# Reading a Binding Interface: A Four-Helix Minibinder on a DUF3783 Domain

## The starting design and how it sits

The target was a DUF3783 domain-containing protein from a Christensenellaceae bacterium. The binder was a minibinder of 92 residues built from four helices. Every structure here was computed, and the reported changes in binding are a model's predictions, not laboratory observations.

Target sequence: MQAKLLCYNLTGDRARFVNALCAEMNIDMQMVDKSEYSKPLSELLGFDTQADIKYTGEGLTDEMLVLCFFTQDMLKNFLTAFRQNGVKPVALKAMLTEHNFEWSSLELYKDLKQEHEYFSKNKQGNA

Starting binder sequence: SYEAVKSELLSFFLSYLDELDEEELDELFEIMDEIAEEVVERLEEKGDDADDPKAIKKELKKVYKEFVKESKYLSVKEVKILRALFFEVLSQ

The two are predicted to dock like this:
Amino acid sequence: MQAKLLCYNLTGDRARFVNALCAEMNIDMQMVDKSEYSKPLSELLGFDTQADIKYTGEGLTDEMLVLCFFTQDMLKNFLTAFRQNGVKPVALKAMLTEHNFEWSSLELYKDLKQEHEYFSKNKQGNA
Amino acid sequence: SYEAVKSELLSFFLSYLDELDEEELDELFEIMDEIAEEVVERLEEKGDDADDPKAIKKELKKVYKEFVKESKYLSVKEVKILRALFFEVLSQ
């Protein structure tokens, strides 16, 4: 299965970097439009086809990446490429799992945002 | 299963791996593989379900503490990341 990267709210130099990196690594990069935020991840990946229900609100405003079908070597190379090129990494990242395969992007974002805020406070407290 | 445990570990750690270089990631991934293998082995010996997130969490806590104490080669950065992530897992 070809690796796929679902991208949210990437713009400017970071989007260009990610696009170039994905092309180099043969990763299928997909920008997820906000109208699709309520769709299950499985539908975004083409495993299921449902009626078009457009999301028009706000609720996912941060940069986010969902890494799908990555091998461990690909994950390593992807993560280290940001540091090697002096590019600030995207803070909210998740891997596609059996647990979140049918979650919407909004559900995943809410989960990641809570974890990120919690660990950011603990990291500051431990510094 | 081994894949279920490894998937849970990677999912918890992914956002915190950004600060590691290639060598640190290699070492951490090897450690995660060893932890996952040990967790699955212990769960199977007990007859517990290796796909049950609560059973996985319980054994991860035990195996992680033992592994970190025995490993003299983890960087200070890797230890901080692992402790922060395991604190989150253990507090849920």

In the computed complex, the binder's helix 1 lay over a strand of the target running from Leu92 to Met95. Binder Leu10 and Leu14 sat against a greasy patch that included target Leu75 and Met95, and binder Leu17 reached target Leu79. Binder Ser15 hydrogen-bonded to the backbone of target Ala91 and Lys93.

Helix 2 covered a target helix. There, binder Phe29 lay across Gln72, Leu75 and Lys76, while binder Glu22 and Asp26 formed salt bridges with Lys76. In the loop between helices 1 and 2, binder Asp18 paired with target Lys93, and the backbone of binder Glu19 hydrogen-bonded to target Arg83. At the edges, helix 4 touched target Phe119 and binder Pro53 touched target His99.

Each round below changed the best design so far, and a change was carried forward only if the prediction improved.

## Helix 1 along the target strand

Round 1 combined Ser7Ile + Ser11His + Ser15Asn, all on helix 1. Computed binding went up, and the triple mutant became the best design so far. Ser7 and Ser11 had made only slight contact with target Thr97. Ile7 now rested against Thr97, and His11 covered Ala94, Met95 and Thr97 while hydrogen-bonding to the backbone of Met95. Asn15 kept the hydrogen bond to the backbone of Lys93 but not the one to Ala91. The likely benefit is that larger side chains covered more of the target than serine could, though the round does not say which mutation mattered most.

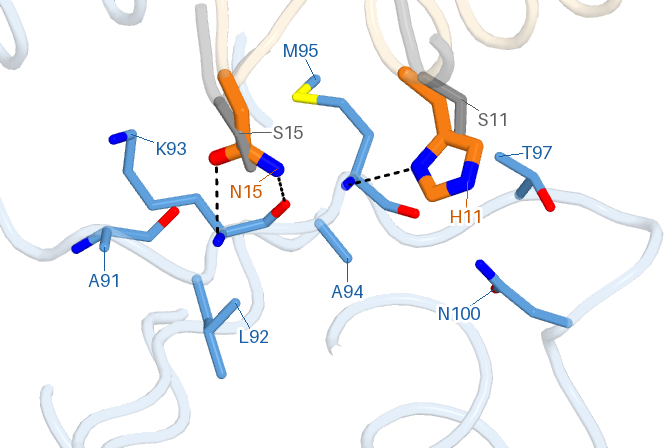
Close-up of Ser11His and Ser15Asn, with the old side chains in gray, the new ones in orange, and target residues Ala91, Leu92, Lys93, Ala94, Met95, Thr97 and Asn100 in blue. Here and below, any dashes link polar atoms that lie close in one sampled model; a bond that most other predictions lack is treated as absent in the text.

## The loops near Arg83 and Glu98

Round 2 tested Leu20Thr + Asp51Ser, two loop mutations. The prediction was essentially unchanged, so neither was kept. Residue 20 hydrogen-bonded to target Arg83 through its own backbone, and that bond survived the change of side chain. Asp51 had sat near target Glu98, a pairing of like charges; Ser51 removed the binder's charge and made only light contact there. Any relief from that repulsion was too small to show in this pair.

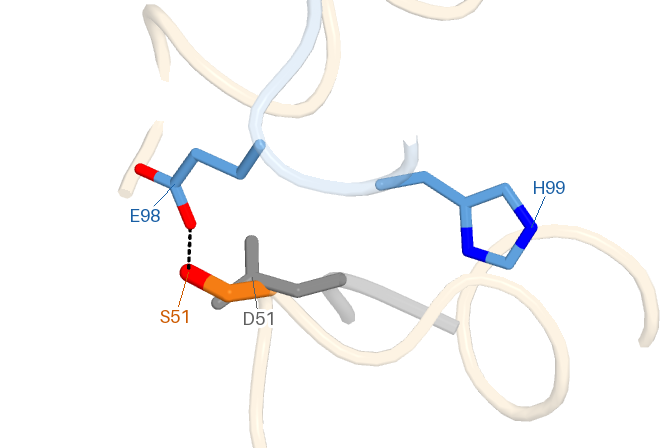
Close-up of Asp51Ser beside target residues Glu98 and His99.

## Helix 2 and its neighboring loop

Round 3 replaced an aromatic residue in helix 2 with Phe29Pro. This was predicted to be severely damaging, and the best design so far stayed in place. Phe29 had lain against target Gln72 and Lys76. With Pro29 the model no longer settled on a reliable placement of the binder, so there are no new contacts to interpret. Proline fits poorly within most helices, so a disturbed helix 2, together with the lost aromatic ring, is a reasonable inference.

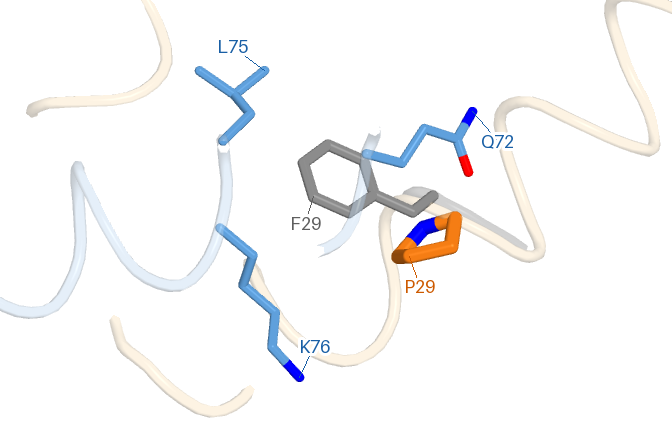
Close-up of Phe29Pro, with target residues Gln72, Leu75 and Lys76.

Round 4 tested Asp21Glu, in the loop between helices 1 and 2. It came out level with the best design so far and was not carried forward. Asp21 had only grazed target Arg83, whereas the longer Glu21 formed a salt bridge with it. The extra bridge brought no predicted gain, perhaps because charge pairs at an exposed edge often add little.

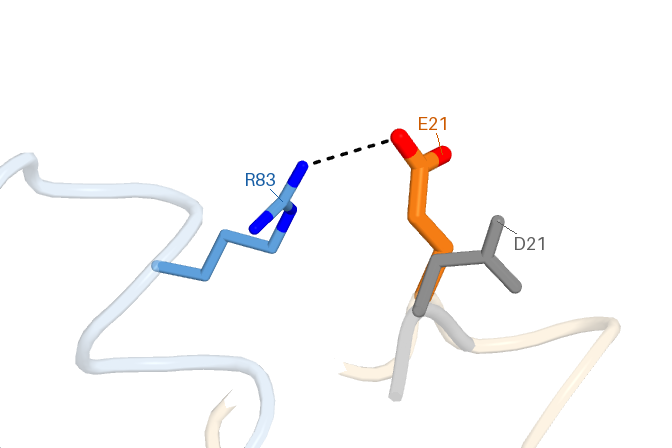
Close-up of Asp21Glu, with target residue Arg83.

Round 5 paired Glu22Asp in helix 2 with Gln92Lys at the binder's C-terminal end. The pair was predicted to be tolerated, with no real change, and was set aside. Glu22 had lain along target Lys76 and Thr80 and bridged to Lys76; the shorter Asp22 bridged to Arg83 instead. Lys92 gained salt bridges with target Asp111 and Glu115, where Gln92 had made only light contact with Tyr118. One acid had simply exchanged one basic partner for another, which may be why the first swap cost little.

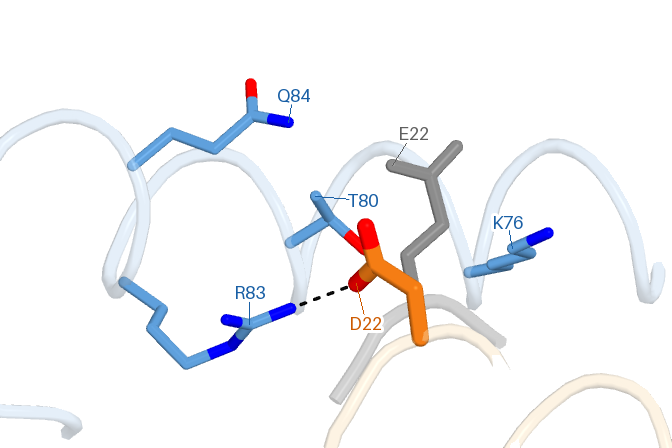
Close-up of Glu22Asp, with target residues Lys76, Thr80, Arg83 and Gln84.

Round 6 joined Phe29Leu in helix 2 to Phe87Lys in helix 4. Computed binding barely moved, and the best design so far was retained. Leu29 still covered Gln72 and Lys76, as Phe29 had. Phe87 had only brushed target Asn126, and Lys87 held no lasting contact. The salt bridge from binder Glu22 to Lys76 was also lost. Leucine is still large and greasy, which probably explains why it could stand in for phenylalanine.

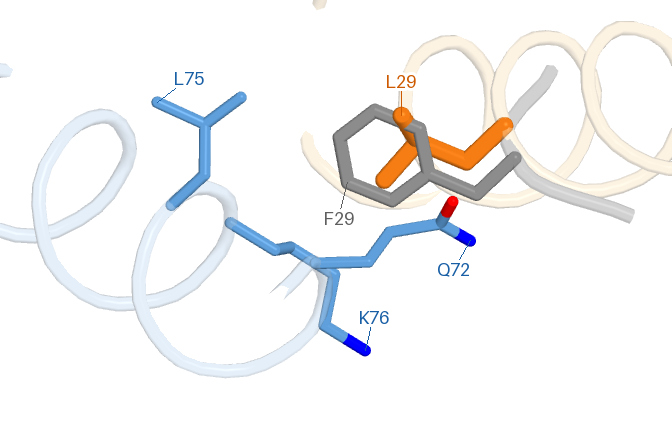
Close-up of Phe29Leu, with target residues Gln72, Leu75 and Lys76.

## Helices 1 and 2 over the greasy patch

Round 7 made one small change in the middle of helix 1, Leu14Ile. It came out ahead in the prediction and became the best design so far. Leu14 had touched target Leu75, Lys93, Ala94 and Met95. Ile14 kept Leu75, Lys93 and Met95, gave up Ala94 and gained Leu67. The two side chains are equal in size and greasiness, so the gain may reflect the branched shape of isoleucine fitting this patch better. It came despite the loss of a hydrogen bond between binder Lys6 and target Gln72.

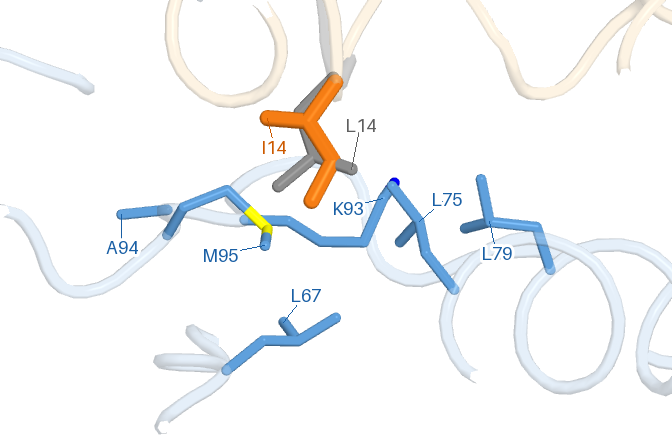
Close-up of Leu14Ile, with target residues Leu67, Leu75, Leu79, Lys93, Ala94 and Met95.

Round 8 returned to helix 2 with Phe29Ser. The mutant was predicted to bind more weakly and was dropped. Phe29 had covered Gln72, Leu75 and Lys76; Ser29 kept only a hydrogen bond to Gln72. Binder Lys6 regained its own bond to Gln72, but that did not make up the difference. The probable reason is that serine is too small and polar to replace the greasy cover over Leu75 and Lys76.

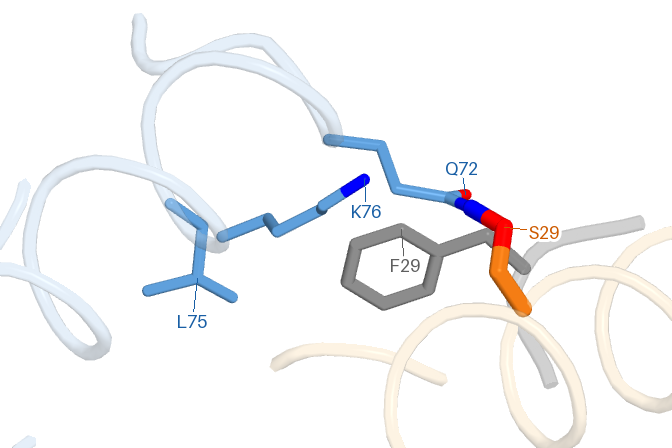
Close-up of Phe29Ser, with target residues Gln72, Leu75 and Lys76.

Round 9 tested His11Asn on helix 1. The prediction held steady, and His11 stayed in the best design so far. Both side chains hydrogen-bonded to the backbone of target Met95 and touched Met95 and Thr97; only the contact with Ala94 disappeared. The shared hydrogen bond may be what made the two interchangeable.

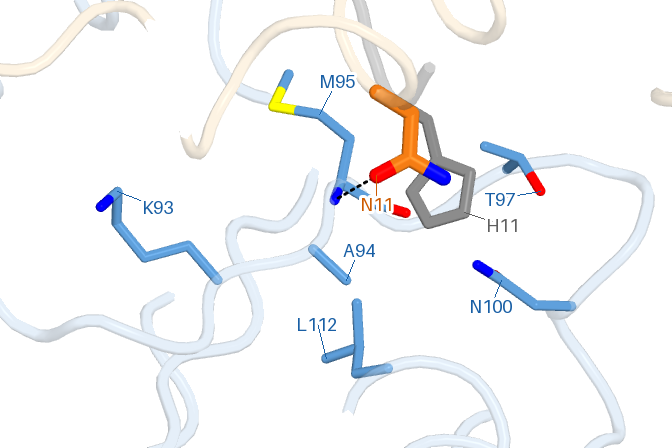
Close-up of His11Asn, with target residues Lys93, Ala94, Met95, Thr97, Asn100 and Leu112.

Round 10 combined Glu8Ala on helix 1 with Phe29Lys on helix 2. Computed binding fell sharply, and both mutations were discarded. Glu8 had hydrogen-bonded to target Thr97, and Phe29 had covered Gln72, Leu75 and Lys76. The model found no dependable placement for the double mutant, so its contacts cannot be read. Lys29 would have brought a positive charge toward positively charged Lys76, a plausible source of trouble, but this round alone cannot separate the two mutations.

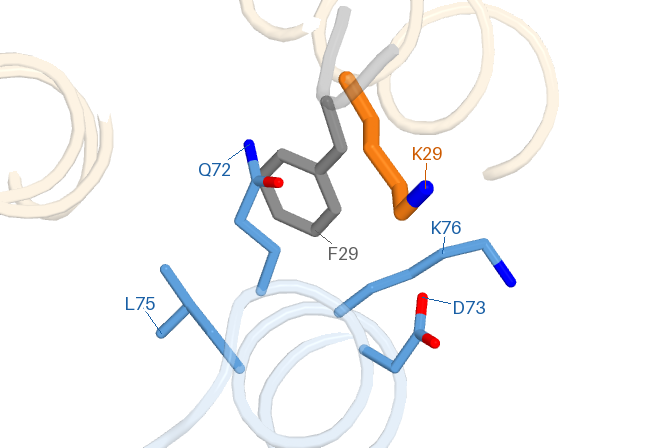
Close-up of Phe29Lys, with target residues Gln72, Asp73, Leu75 and Lys76.

Round 11 changed three helix 1 residues at once: Lys6Asn + Ile7Gln + Ile14Ala. The combination was predicted to be highly damaging and went no further. In the best design so far, Lys6 lay against target Gln72, Ile7 against Thr97, and Ile14 against Leu67, Leu75, Lys93 and Met95. The triple mutant again had no trustworthy placement. Two greasy side chains had been shortened or made polar, which probably weakened the helix's hold, but the blame cannot be divided among the three.

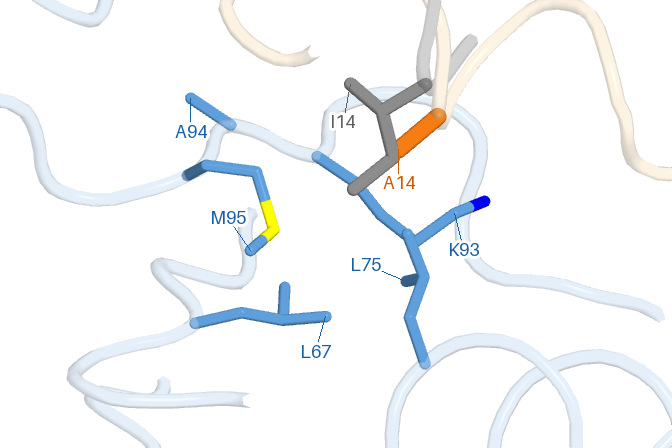
Close-up of Ile14Ala, with target residues Leu67, Leu75, Lys93, Ala94 and Met95.

Round 12 tested position 14 alone, with Ile14Glu. The predicted loss was again large, and Ile14 was kept. Ile14 had been in contact with Leu67, Leu75, Lys93 and Met95 of the target. No reliable placement emerged for Glu14. The likely cause is the burial of a negative charge among greasy side chains, a cost that nearby Lys93 evidently did not repay.

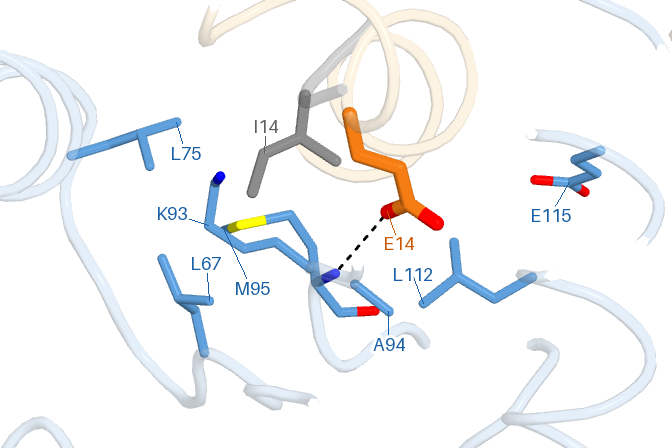
Close-up of Ile14Glu, with target residues Leu67, Leu75, Lys93, Ala94, Met95, Leu112 and Glu115.

Round 13 tested Glu8Gln, near the start of helix 1. It was predicted to be advantageous and became the best design so far. Glu8 had hydrogen-bonded to Thr97 and rested against it, whereas Gln8 made only light contact with Thr97 and His99. The change removed a negative charge but also gave up visible contacts, so the contacts do not explain the gain.

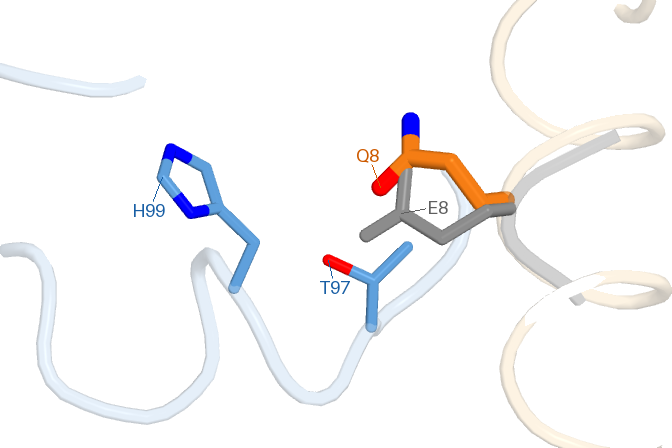
Close-up of Glu8Gln, with target residues Thr97 and His99.

## Helix 1 and the surrounding contacts

Round 14 combined Gln8Met + Ile14Leu + Asp21Asn. The trio came out behind in the prediction and was rejected. Met8 lost the light contacts that Gln8 had made with Thr97 and His99. Leu14 gave up Leu67 while touching Leu75, Lys93, Ala94 and Met95. Asn21 stayed loosely near Thr80 and Arg83, as Asp21 had. Binder Asn15 also lost contact with target Leu92. The return to leucine at position 14 may have contributed, in keeping with round 7, but the three changes were not separated.

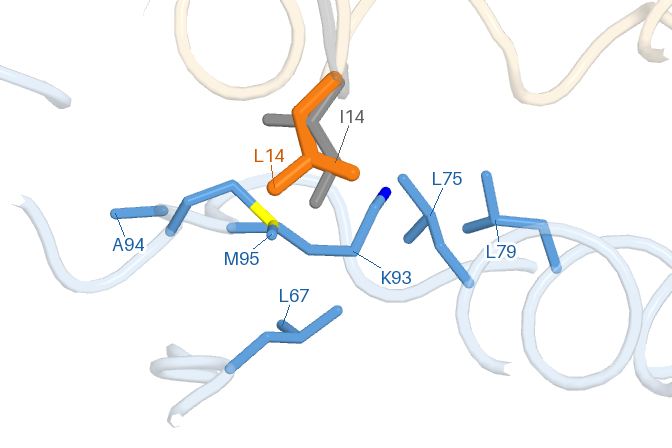
Close-up of Ile14Leu, with target residues Leu67, Leu75, Leu79, Lys93, Ala94 and Met95.

Round 15 paired Asp21Arg in the loop with Asp33Gln in helix 2. Predicted binding was about equal, and neither mutation was adopted. Arg21 kept a light touch on Thr80 but not on Arg83, perhaps because the two arginines repel each other. Asp33 had hydrogen-bonded to target Gln72, and Gln33 made no stable contact. The pair was tolerated even without that bond.

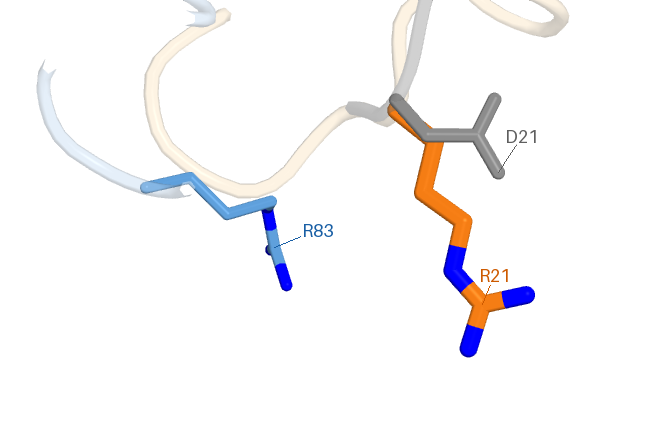
Close-up of Asp21Arg, with target residue Arg83.

Round 16 combined Tyr16Arg on helix 1 with Phe29Leu on helix 2. There was no meaningful shift in the prediction, and the best design so far stood. Tyr16 had lain against target Phe119; Arg16 instead came near Lys123, a like charge. Leu29 kept Gln72 and Lys76 but lost Leu75, and its backbone hydrogen-bonded to Gln72. As in round 6, leucine's greasy bulk was probably enough at position 29.

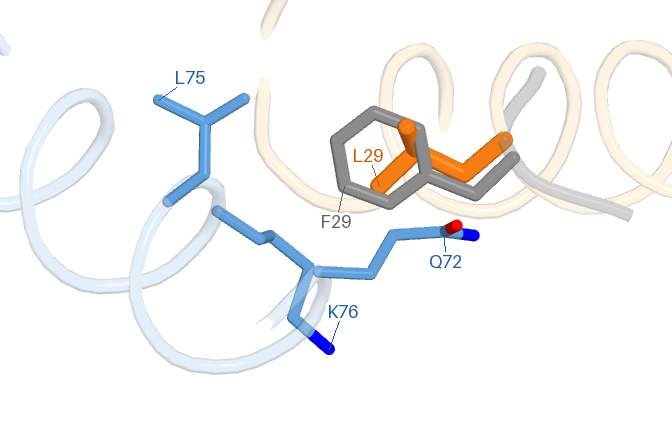
Close-up of Phe29Leu, with target residues Gln72, Leu75 and Lys76.

Round 17 tested Leu20Phe in the loop and Glu88Asp in helix 4. The result was neutral, and the double mutant was not carried on. Phe20 touched Thr80 and Arg83 as lightly as Leu20 had, and Asp88 still rested against Phe119. With the contacts so little altered, a flat result is unsurprising.

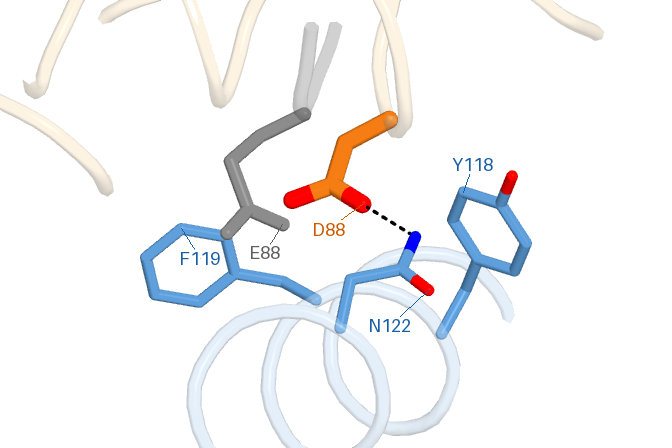
Close-up of Glu88Asp, with the old binder laid onto the new pose and target residues Tyr118, Phe119 and Asn122.

Round 18 joined Asp33Asn in helix 2 to Asp51Ser in the loop before helix 3. The pair was predicted to bind more tightly and became the best design so far. Asn33 kept the hydrogen bond to Gln72. Ser51 replaced an aspartate that had sat near Glu98, and it lightly touched Glu98 and His99. Easing that like-charge contact may have helped, but Asp51Ser had brought no gain alongside Leu20Thr in round 2, so the credit remains open.

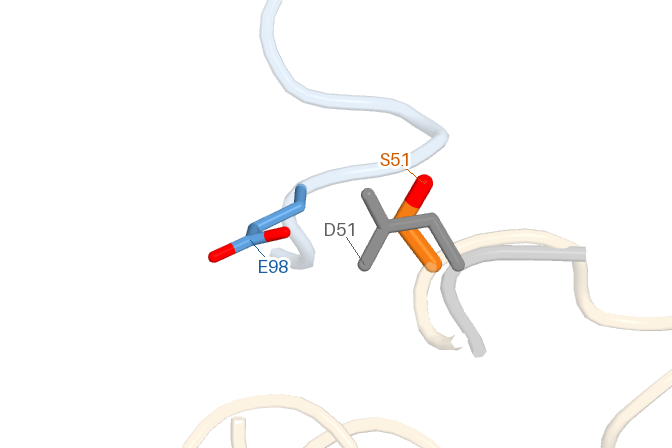
Close-up of Asp51Ser, with target residue Glu98.

Round 19 combined Leu10Arg + Phe12Trp on helix 1 with Gln92Asn at the C-terminal end. The trio matched the best design so far without improving on it, and was left out. Leu10 had covered Leu75 and Met95; Arg10 kept Leu75, gave up Met95, and both touched and hydrogen-bonded to Gln72. Trp12 only grazed Glu115, much as Asn92 did. The new polar contact with Gln72 may have offset the lost greasy one.

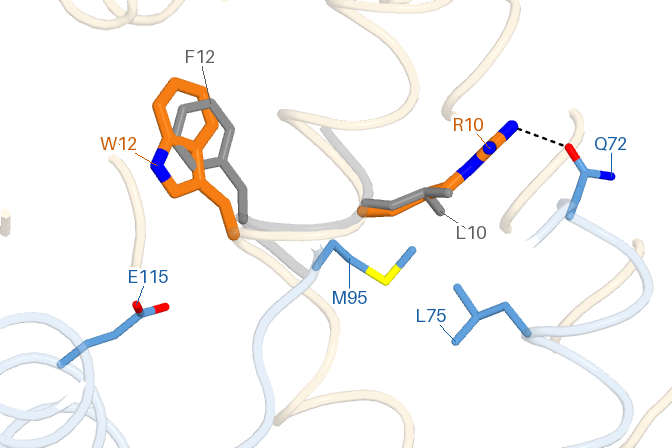
Close-up of Leu10Arg and Phe12Trp, with target residues Gln72, Leu75, Met95 and Glu115.

## The final design

The overall best was the design from round 18. It differed from the start by Ser7Ile, Glu8Gln, Ser11His, Leu14Ile, Ser15Asn, Asp33Asn and Asp51Ser, and its predicted binding was far better than the starting design's.

Final binder sequence: SYEAVKIQLLHFFINYLDELDEEELDELFEIMNEIAEEVVERLEEKGDDASDPKAIKKELKKVYKEFVKESKYLSVKEVKILRALFFEVLSQ

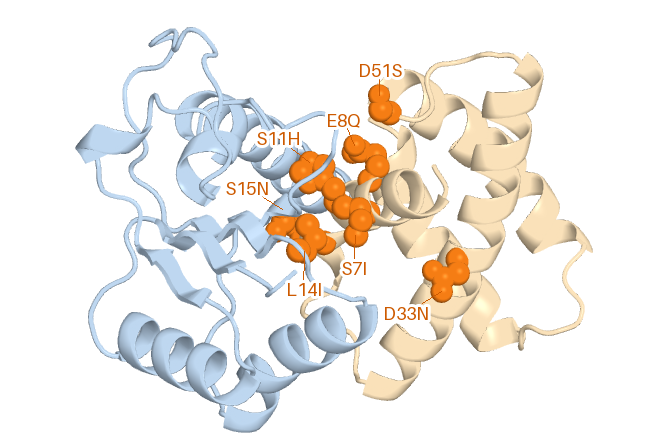
The whole final complex, with the target in pale blue, the binder in pale orange, and the side chains that differ from the start as orange spheres.

## What this target wants from a binder

The predictions favored a greasy helix 1 set against target Leu67, Leu75 and Met95. Position 14 was its most sensitive point: isoleucine beat leucine when tested alone, and glutamate was severely damaging. Alanine also failed there, though only in company with other changes. Position 10 looked more forgiving, since arginine was tolerated within a trio.

Along the target strand, the predictions favored side chains that reach its backbone. His11 and Asn11 both bonded to Met95 and scored alike, while Asn15 bonded to Lys93. Ile7 added cover over Thr97, but its gain arrived together with those of His11 and Asn15. At position 8, glutamine was favored over glutamate for reasons the contacts leave unclear.

Over Gln72, Leu75 and Lys76, position 29 called for a large greasy side chain. Phenylalanine served well, and leucine was tolerated in two separate pairs. Serine was worse and proline far worse; lysine failed too, but alongside Glu8Ala.

Acids suited the area around Lys76 and Arg83, although adding or moving a salt bridge there brought no predicted gain. Near Glu98, an uncharged residue at position 51 seems the safer choice, with the evidence still mixed. The lightly touching positions 20 and 21 accepted varied side chains with little predicted effect, apart from Asp21Asn, which was tested only within a losing trio. For this target, the predictions favor protecting the greasy center first and treating charges at the edge as secondary.